# Tuning an antibody Fv against a bacterial EndoU nuclease domain-containing protein

The target, a bacterial EndoU nuclease domain-containing protein: MHNDNGGAPHEKADLIDAKARKHILDGDASGGGHRSGTGMPGKCEFPAGWSDDKIIKAILDVATDPASAVRPGGGGRQVVEGTRGGVDIRVIVEPVSKGGRIVTGFPLNLPRNP

The starting antibody Fv: VH: QVQLVQSGAEVKKPGSSVKVSCKASGGSISDDIISWVRQAPGQGLEWMGWIMPSDGDTNYAQKFQGRVIITADESSNTAYMELNSLKSEDTAVYYCAKEEYEFIRRGGRSSSVLRVIWGQGTMVTVSS VL: DIVLTQTPLSLPVSLGDQASISCRSSQSLNSPLLRYFLHWYLQKPGQSPKLLIYKVSNRASGVPDRFSGSGSGTDFTLKISRVEAEDLGVYFCSQSTFDLAYTFGAGTKLELK

Computed backbone of the complex, before any changes:
Amino acid sequence: MHNDNGGAPHEKADLIDAKARKHILDGDASGGGHRSGTGMPGKCEFPAGWSDDKIIKAILDVATDPASAVRPGGGGRQVVEGTRGGVDIRVIVEPVSKGGRIVTGFPLNLPRNP
Amino acid sequence: QVQLVQSGAEVKKPGSSVKVSCKASGGSISDDIISWVRQAPGQGLEWMGWIMPSDGDTNYAQKFQGRVIITADESSNTAYMELNSLKSEDTAVYYCAKEEYEFIRRGGRSSSVLRVIWGQGTMVTVSS
Amino acid sequence: DIVLTQTPLSLPVSLGDQASISCRSSQSLNSPLLRYFLHWYLQKPGQSPKLLIYKVSNRASGVPDRFSGSGSGTDFTLKISRVEAEDLGVYFCSQSTFDLAYTFGAGTKLELK
Repeated sequence: MHNDNGGAPHEKADLIDAKARKHILDGDASGGGHRSGTGMPGKCEFPAGWSDDKIIKAILDVATDPASAVRPGGGGRQVVEGTRGGVDIRVIVEPVSKGGRIVTGFPLNLPRNP
Repeated sequence: QVQLVQSGAEVKKPGSSVKVSCKASGGSISDDIISWVRQAPGQGLEWMGWIMPSDGDTNYAQKFQGRVIITADESSNTAYMELNSLKSEDTAVYYCAKEEYEFIRRGGRSSSVLRVIWGQGTMVTVSS
Repeated sequence: DIVLTQTPLSLPVSLGDQASISCRSSQSLNSPLLRYFLHWYLQKPGQSPKLLIYKVSNRASGVPDRFSGSGSGTDFTLKISRVEAEDLGVYFCSQSTFDLAYTFGAGTKLELK
């Protein structure tokens, strides 16, 4: 149950809204589509056998882990990287001034679709 | 080895402007944040602003908003800081600083190393 | 802007002493949803500042293990286990988030008694 008091997200799960979840898993007009089997051209997919919940949890875990690698990503965004289950994951986080929600997350060390 | 070399010392009159250059060698400025920081004689460090040269985004300290312009020229690998409407209290050493991030993956872990490279400083003296 | 308050402003020591420098921020730097980066710099007379500690507790390349950083929230500490002559100078804490204004503390001068 989310605590909706009209402000910035208070819990880890609040960092990925329904739009970001759809973008990450299914894709949309701006890209995404990283669930196994989506076939999006040029995209890396998470391993076959990873459920949607496992994908989202891995992304959340990387984004919130203080030990994750972090660098600037332009426009004030943060690029956050970590490894879960042998998968190198990059997470893009909105600027601090905009509440720091997760924009997307995707694997790095897996083959890209043609 | 990345180095930042700044333009030479300047003596300016009140009301004029100064433009300090910061040229990088041994690495590109394109994907890094370049900050400008000043230090008045005997005083602490004062951040003036930054630029991300790859997208041209800038952020200025409120104290300098409207007087400072930070730019970058990727083709010459050089950042610039221009300070307008100079006053005697703008007398300071002006530094550029480049933040370099290196992602390292070892043993199934990702980590980042931060290096910050500083220019040698440029003394700007504002006097009548 | 986030204000960083350093204490003490002057820290007289004898060589071999343990030294401790505090940096307090006007708002929390470790949000569960956001990342703020607290760094420490050392500036020796006539020199540019040098990165010492980044992201609270990580030593920069070439920094001896007698330097350690710790803290969270609003309270951060730099410690030197045994002060050497090369450690004398002014220490600054700083914070950044990549999209907000960076700020520095006022500095702590580490000097001989």

Numbering runs sequentially along each chain, rather than by an antibody scheme. Binder residues are marked VH or VL, and unmarked residues belong to the target. Every structure and binding outcome here is computed, not measured.

The site centers on the target strands Ala69–Gly74 and Gln78–Thr83, joined by a glycine-rich turn. CDR-H3 lies across the strands and reaches the acidic Glu81 and Asp88, while CDR-H2 meets the turn. VL covers Val70, the helical Ala63 and the Pro95–Ser97 loop. Each mutant is built on, and compared with, the baseline: the best design so far.

## VL Phe98→Tyr

VL Phe98→Tyr is predicted to make a looser binder than the starting baseline. The phenylalanine rests against target Val70, Arg71, Pro72 and Gln78. An added hydroxyl may be hard to accommodate there, but the mutant cannot be placed reliably enough to tell.

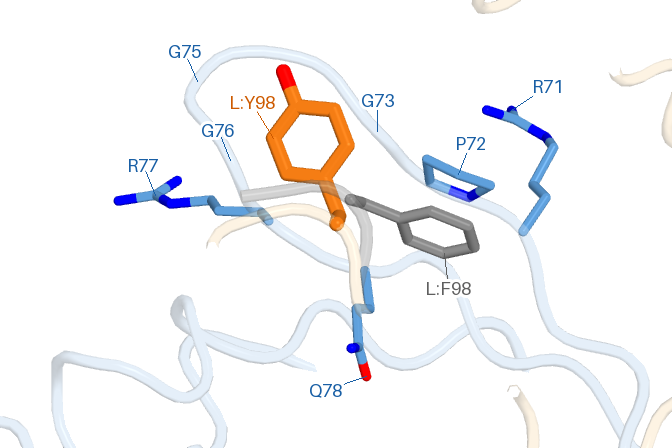
VL Phe98→Tyr near target Arg71, Pro72 and Gln78, with the old side chain gray, the new one orange and target residues blue. In every panel, a dashed line is a polar contact in that particular model; the text counts only contacts that most of the models share.

## VH Asp55→Glu and VL Asp99→Phe

For VH Asp55→Glu with VL Asp99→Phe, the computed call is neutral. The glutamate trades a hydrogen bond to the Gly75 backbone for packing on Gly74. The phenylalanine gives up hydrogen bonds to Val96 and Ser97 and lies against Gly76 and Pro95. New packing may offset the lost bonds, and the baseline stays.

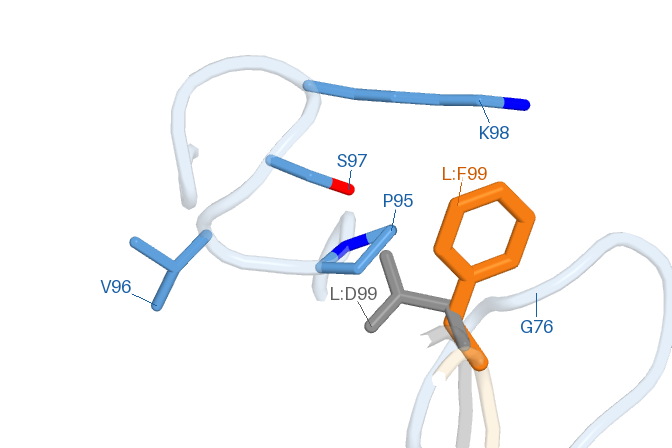
VL Asp99→Phe near target Gly76, Pro95, Val96 and Ser97.

## VL Leu33→Val

Against the baseline, VL Leu33→Val is expected to tie. The shorter hydrophobic side chain still touches target Leu15 and adds His10, while CDR-H3 loses some packing elsewhere. It is not kept.

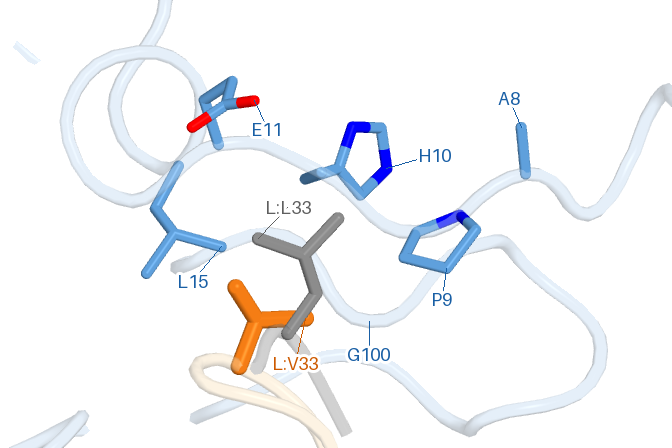
VL Leu33→Val near target His10 and Leu15.

## VH Asp57→Leu and VH Ser110→Arg

With VH Asp57→Leu and VH Ser110→Arg built in, the target is predicted to find the binder a tighter partner. Leucine packs against Gly75, where aspartate bonded to the backbone. Arginine keeps serine's contacts with Glu81 and Gly82, reaches Asp88 and forms a salt bridge to Glu81.

A positive charge suits this acidic patch, and leucine can cover the exposed glycine turn, but neither is tested alone. Both are carried forward, despite lost contacts elsewhere, including VH Met52 with Pro72.

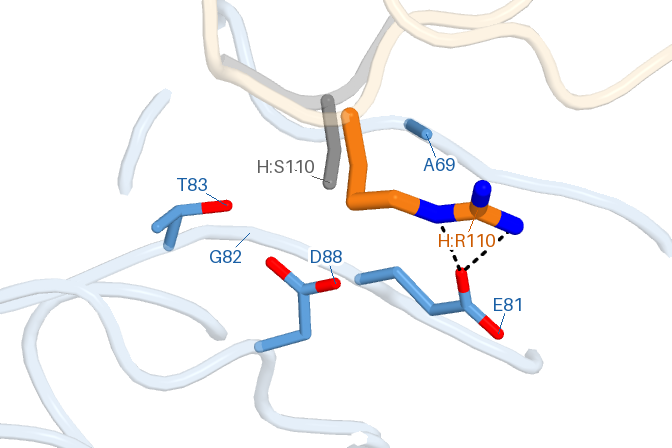
VH Ser110→Arg near target Glu81, Gly82 and Asp88.

## VH Met52→Tyr

VH Met52→Tyr is flagged as a predicted affinity gain. Methionine only grazes the target in this baseline, whereas tyrosine settles against Pro72, Gly73 and Gly74. Glycines leave their backbone open to a flat ring, which plausibly explains the benefit. This mutant becomes the baseline.

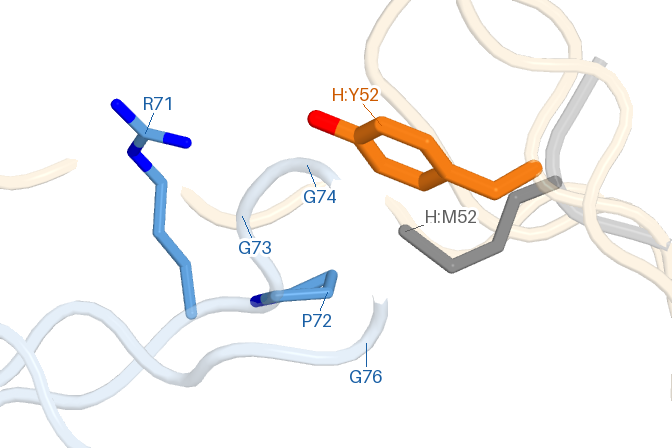
VH Met52→Tyr near target Pro72, Gly73 and Gly74.

## VH Ser112→Ala and VL Arg35→Val

Compared with the baseline, the mutant carrying VH Ser112→Ala and VL Arg35→Val shows essentially no change in modelled affinity. Alanine touches Ala69 just as serine does. Valine loses arginine's hydrogen bond to the Ala63 backbone but gains hydrophobic contact with Val70, perhaps an even trade. Neither is kept.

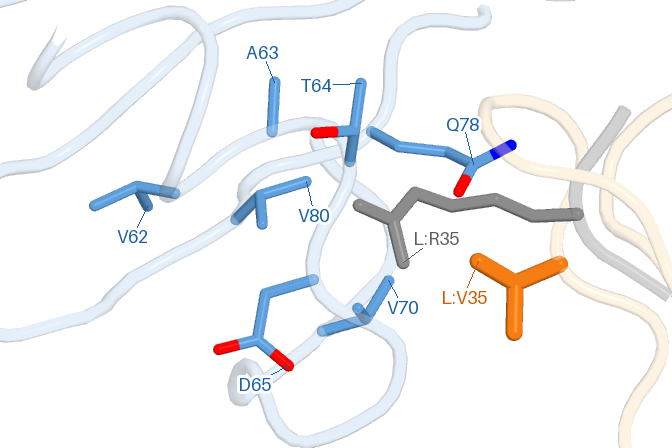
VL Arg35→Val near target Ala63 and Val70.

## VH Tyr101→Ile

VH Tyr101→Ile is predicted to loosen binding. Tyrosine spans Val70, Arg71 and Pro72, but isoleucine misses the proline, and VH Tyr52 also loses Gly74. The branched side chain seems too small to replace the ring, and the baseline stands.

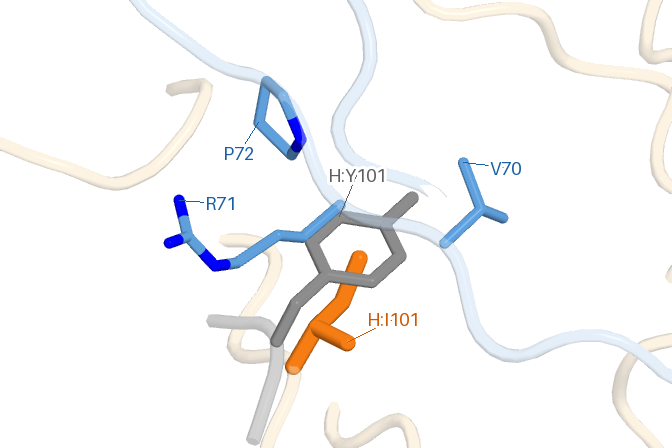
VH Tyr101→Ile near target Val70, Arg71 and Pro72.

## VL Arg35→Lys

The computed verdict on VL Arg35→Lys is neutral. Lysine, also long and positively charged, preserves the hydrogen bond to the Ala63 backbone and leans on Gln78. With no clear benefit, arginine stays.

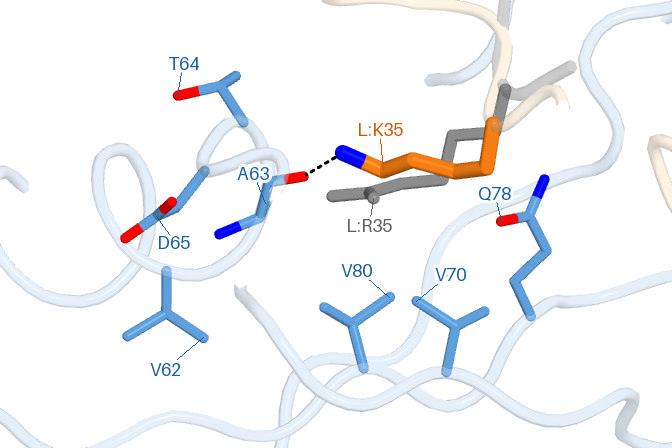
VL Arg35→Lys near target Ala63 and Gln78.

## VH Tyr101→Gln

VH Tyr101→Gln is expected to lose to the baseline. Glutamine hydrogen-bonds to the Val70 backbone but gives up the ring's packing along Val70–Pro72. Together with the isoleucine result, this suggests that broad coverage of the strand matters, so tyrosine remains.

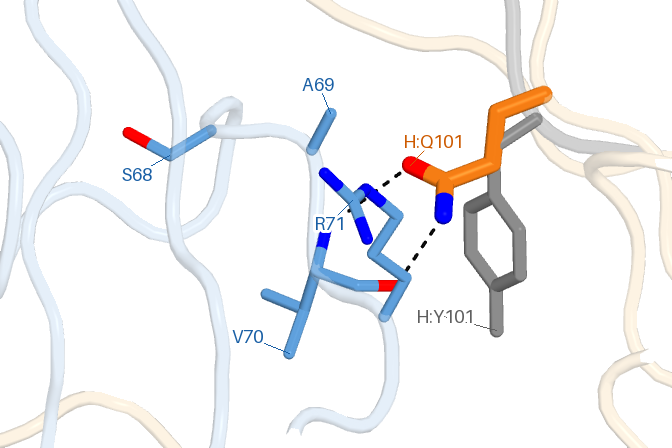
VH Tyr101→Gln near target Val70 and Arg71, with the old binder overlaid on the new pose.

## VH Ile33→Tyr and VH Arg109→Gln

Given VH Ile33→Tyr and VH Arg109→Gln, the binder is predicted to be about as tight a partner as before. Tyrosine contacts Pro72 as isoleucine does, and either residue at VH 109 merely brushes Thr83. The interface changes little, and neither substitution is adopted.

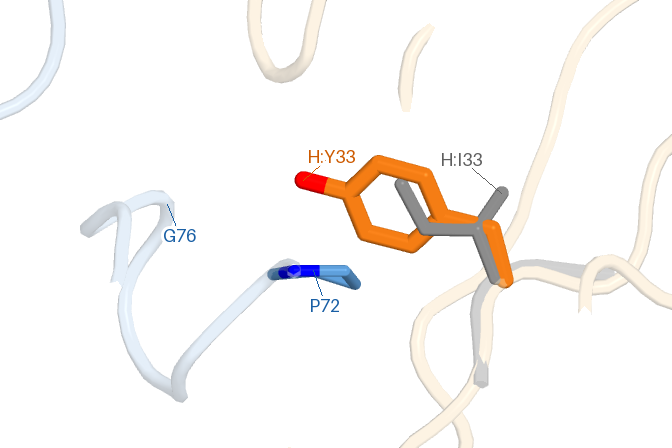
VH Ile33→Tyr near target Pro72 and Gly76.

## VH Tyr101→Gln and VL Asp99→Ala

The flag on VH Tyr101→Gln with VL Asp99→Ala is a large predicted affinity loss. No trustworthy pose emerges, so the new contacts are unknown. The glutamine is already unfavorable alone, and alanine cannot reproduce aspartate's hydrogen bonds to Val96 and Ser97. It may deepen the loss because, unlike phenylalanine, it offers little packing in exchange. Both are dropped.

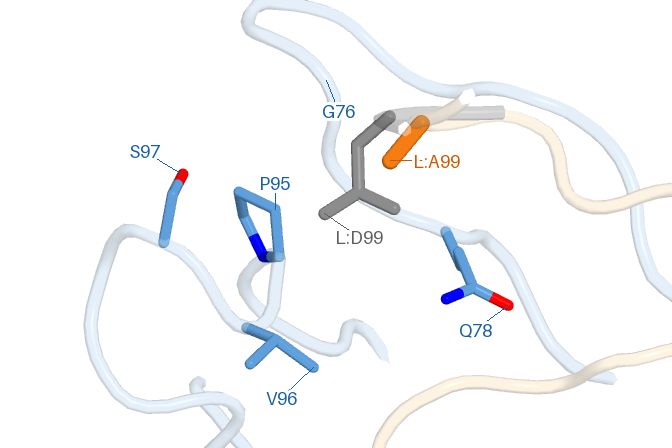
VL Asp99→Ala near target Pro95, Val96 and Ser97.

## VH Tyr52→Ser and VH Arg109→Tyr

Relative to the baseline, VH Tyr52→Ser with VH Arg109→Tyr shows a large loss of computed affinity. Serine makes no lasting contact where the ring covered Pro72–Gly74, while VH 109 still only skims Thr83. Losing the ring is the likelier cause, although the pair does not isolate it. The baseline holds.

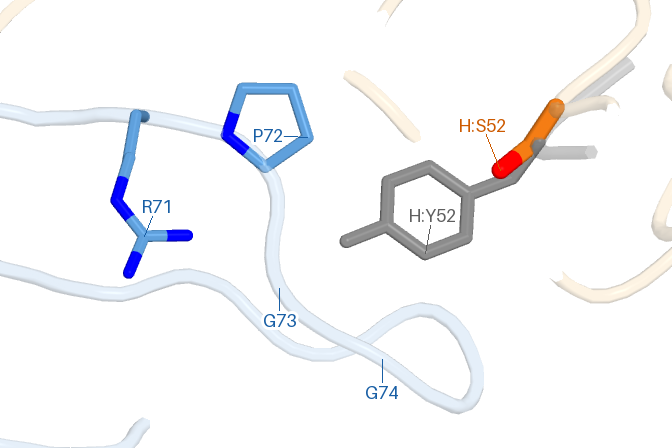
VH Tyr52→Ser near target Pro72, Gly73 and Gly74.

## VH Phe103→Val

VH Phe103→Val is predicted to make the binder neither tighter nor looser. Valine keeps Ala69 but surrenders Val70, Arg71, Val79 and Glu81. Gains elsewhere may compensate: VH Arg110 forms a salt bridge to Asp88, and VL Leu33 meets Ala63 and Val93. Phenylalanine stays.

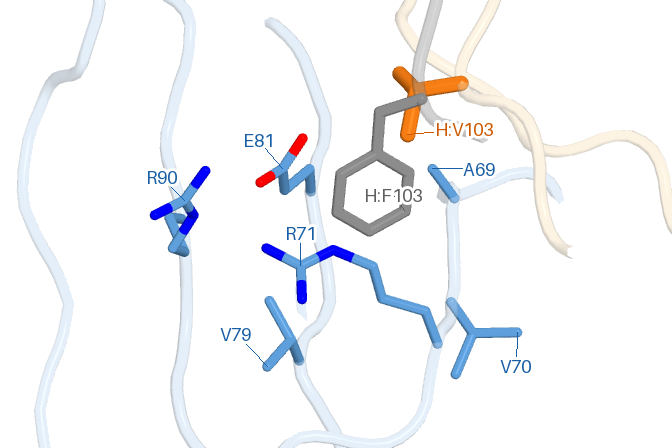
VH Phe103→Val near target Ala69, Arg71, Val79 and Glu81.

## VL Phe37→Leu

For VL Phe37→Leu, the computed call is favorable. Leucine hardly reaches Val70, which phenylalanine packs against, so its own contacts do not explain the gain. The smaller side chain may let CDR-L1 settle differently, since VL Leu33 now meets Val96 and VL Arg35 hydrogen-bonds to Gln78. This mutant becomes the baseline.

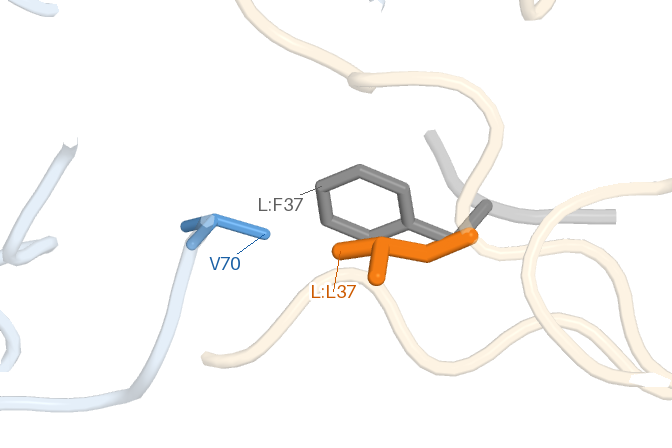
VL Phe37→Leu near target Val70.

## VH Arg109→Gln and VL Arg35→Ser

Against this baseline, VH Arg109→Gln with VL Arg35→Ser is expected to lose heavily. VL Arg35 bonds to Ala63 and Gln78 and lies against Val70 and Val80, whereas neither new residue holds a stable contact. The binder shifts, and CDR-H2 loses packing on Gly74 and Gly75.

Serine is the likelier culprit, as VH Arg109 scarcely touches the target and glutamine there is tolerated in an earlier pair. Neither is kept.

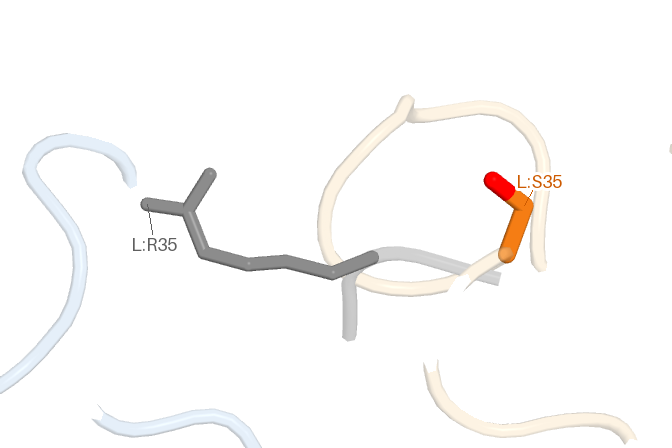
VL Arg35→Ser with the old binder overlaid on the new pose and no target residue close enough to draw.

## VL Thr97→Asn

With VL Thr97→Asn, the target is predicted to find an essentially unchanged partner. Threonine only grazes Val96, and asparagine makes no consistent contact. Gains and losses elsewhere appear to balance, so threonine stays.

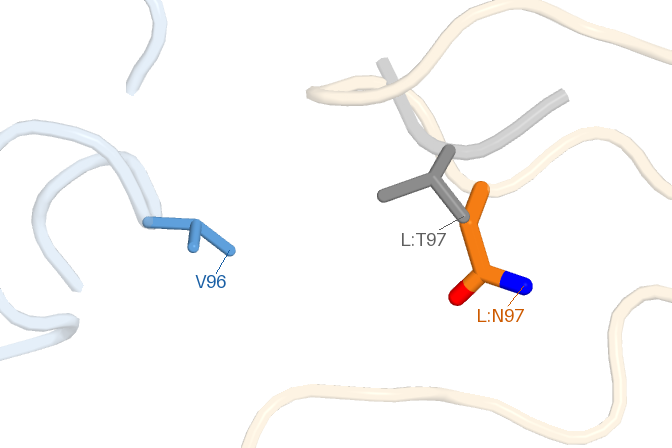
VL Thr97→Asn near target Val96.

## The final design

The best design carries VH Met52→Tyr, VH Asp57→Leu, VH Ser110→Arg and VL Phe37→Leu. It is predicted to bind far better than the start, with a confidently modelled interface.

Its sequence: VH: QVQLVQSGAEVKKPGSSVKVSCKASGGSISDDIISWVRQAPGQGLEWMGWIYPSDGLTNYAQKFQGRVIITADESSNTAYMELNSLKSEDTAVYYCAKEEYEFIRRGGRRSSVLRVIWGQGTMVTVSS VL: DIVLTQTPLSLPVSLGDQASISCRSSQSLNSPLLRYLLHWYLQKPGQSPKLLIYKVSNRASGVPDRFSGSGSGTDFTLKISRVEAEDLGVYFCSQSTFDLAYTFGAGTKLELK

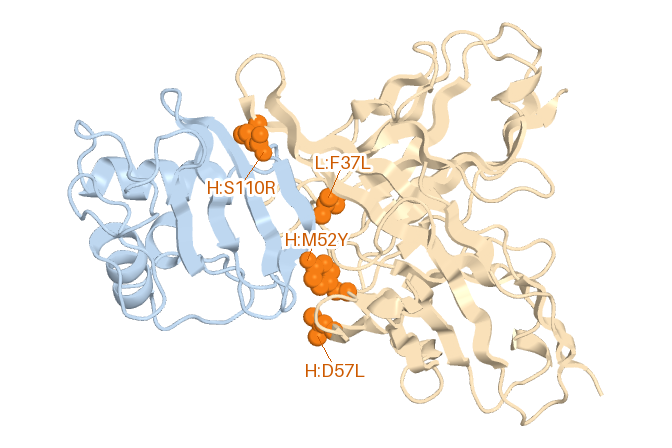
The final complex, with the target pale blue, the binder pale orange and side chains that differ from the start as orange spheres.

## What this target wants

The predictions favor aromatic rings along target Val70–Gly74: tyrosine at VH 52 and VH 101, and phenylalanine at VL 98. They also favor, as a pair, leucine at VH 57 over Gly75 and arginine at VH 110 beside Glu81 and Asp88. Rings are not needed everywhere, since leucine is preferred at VL 37 and valine is tolerated at VH 103.

At VL 35, the models favor a side chain that stays engaged with the target: arginine or, in mutants that still have VL Phe37, lysine or valine. VL 99 suits aspartate for hydrogen bonding to the Val96–Ser97 loop, though phenylalanine ties within a pair.

The predictions argue against tyrosine at VL 98 and isoleucine or glutamine at VH 101. The largest predicted losses, all in double mutants, accompany very small side chains at VH 52, VL 35 or VL 99.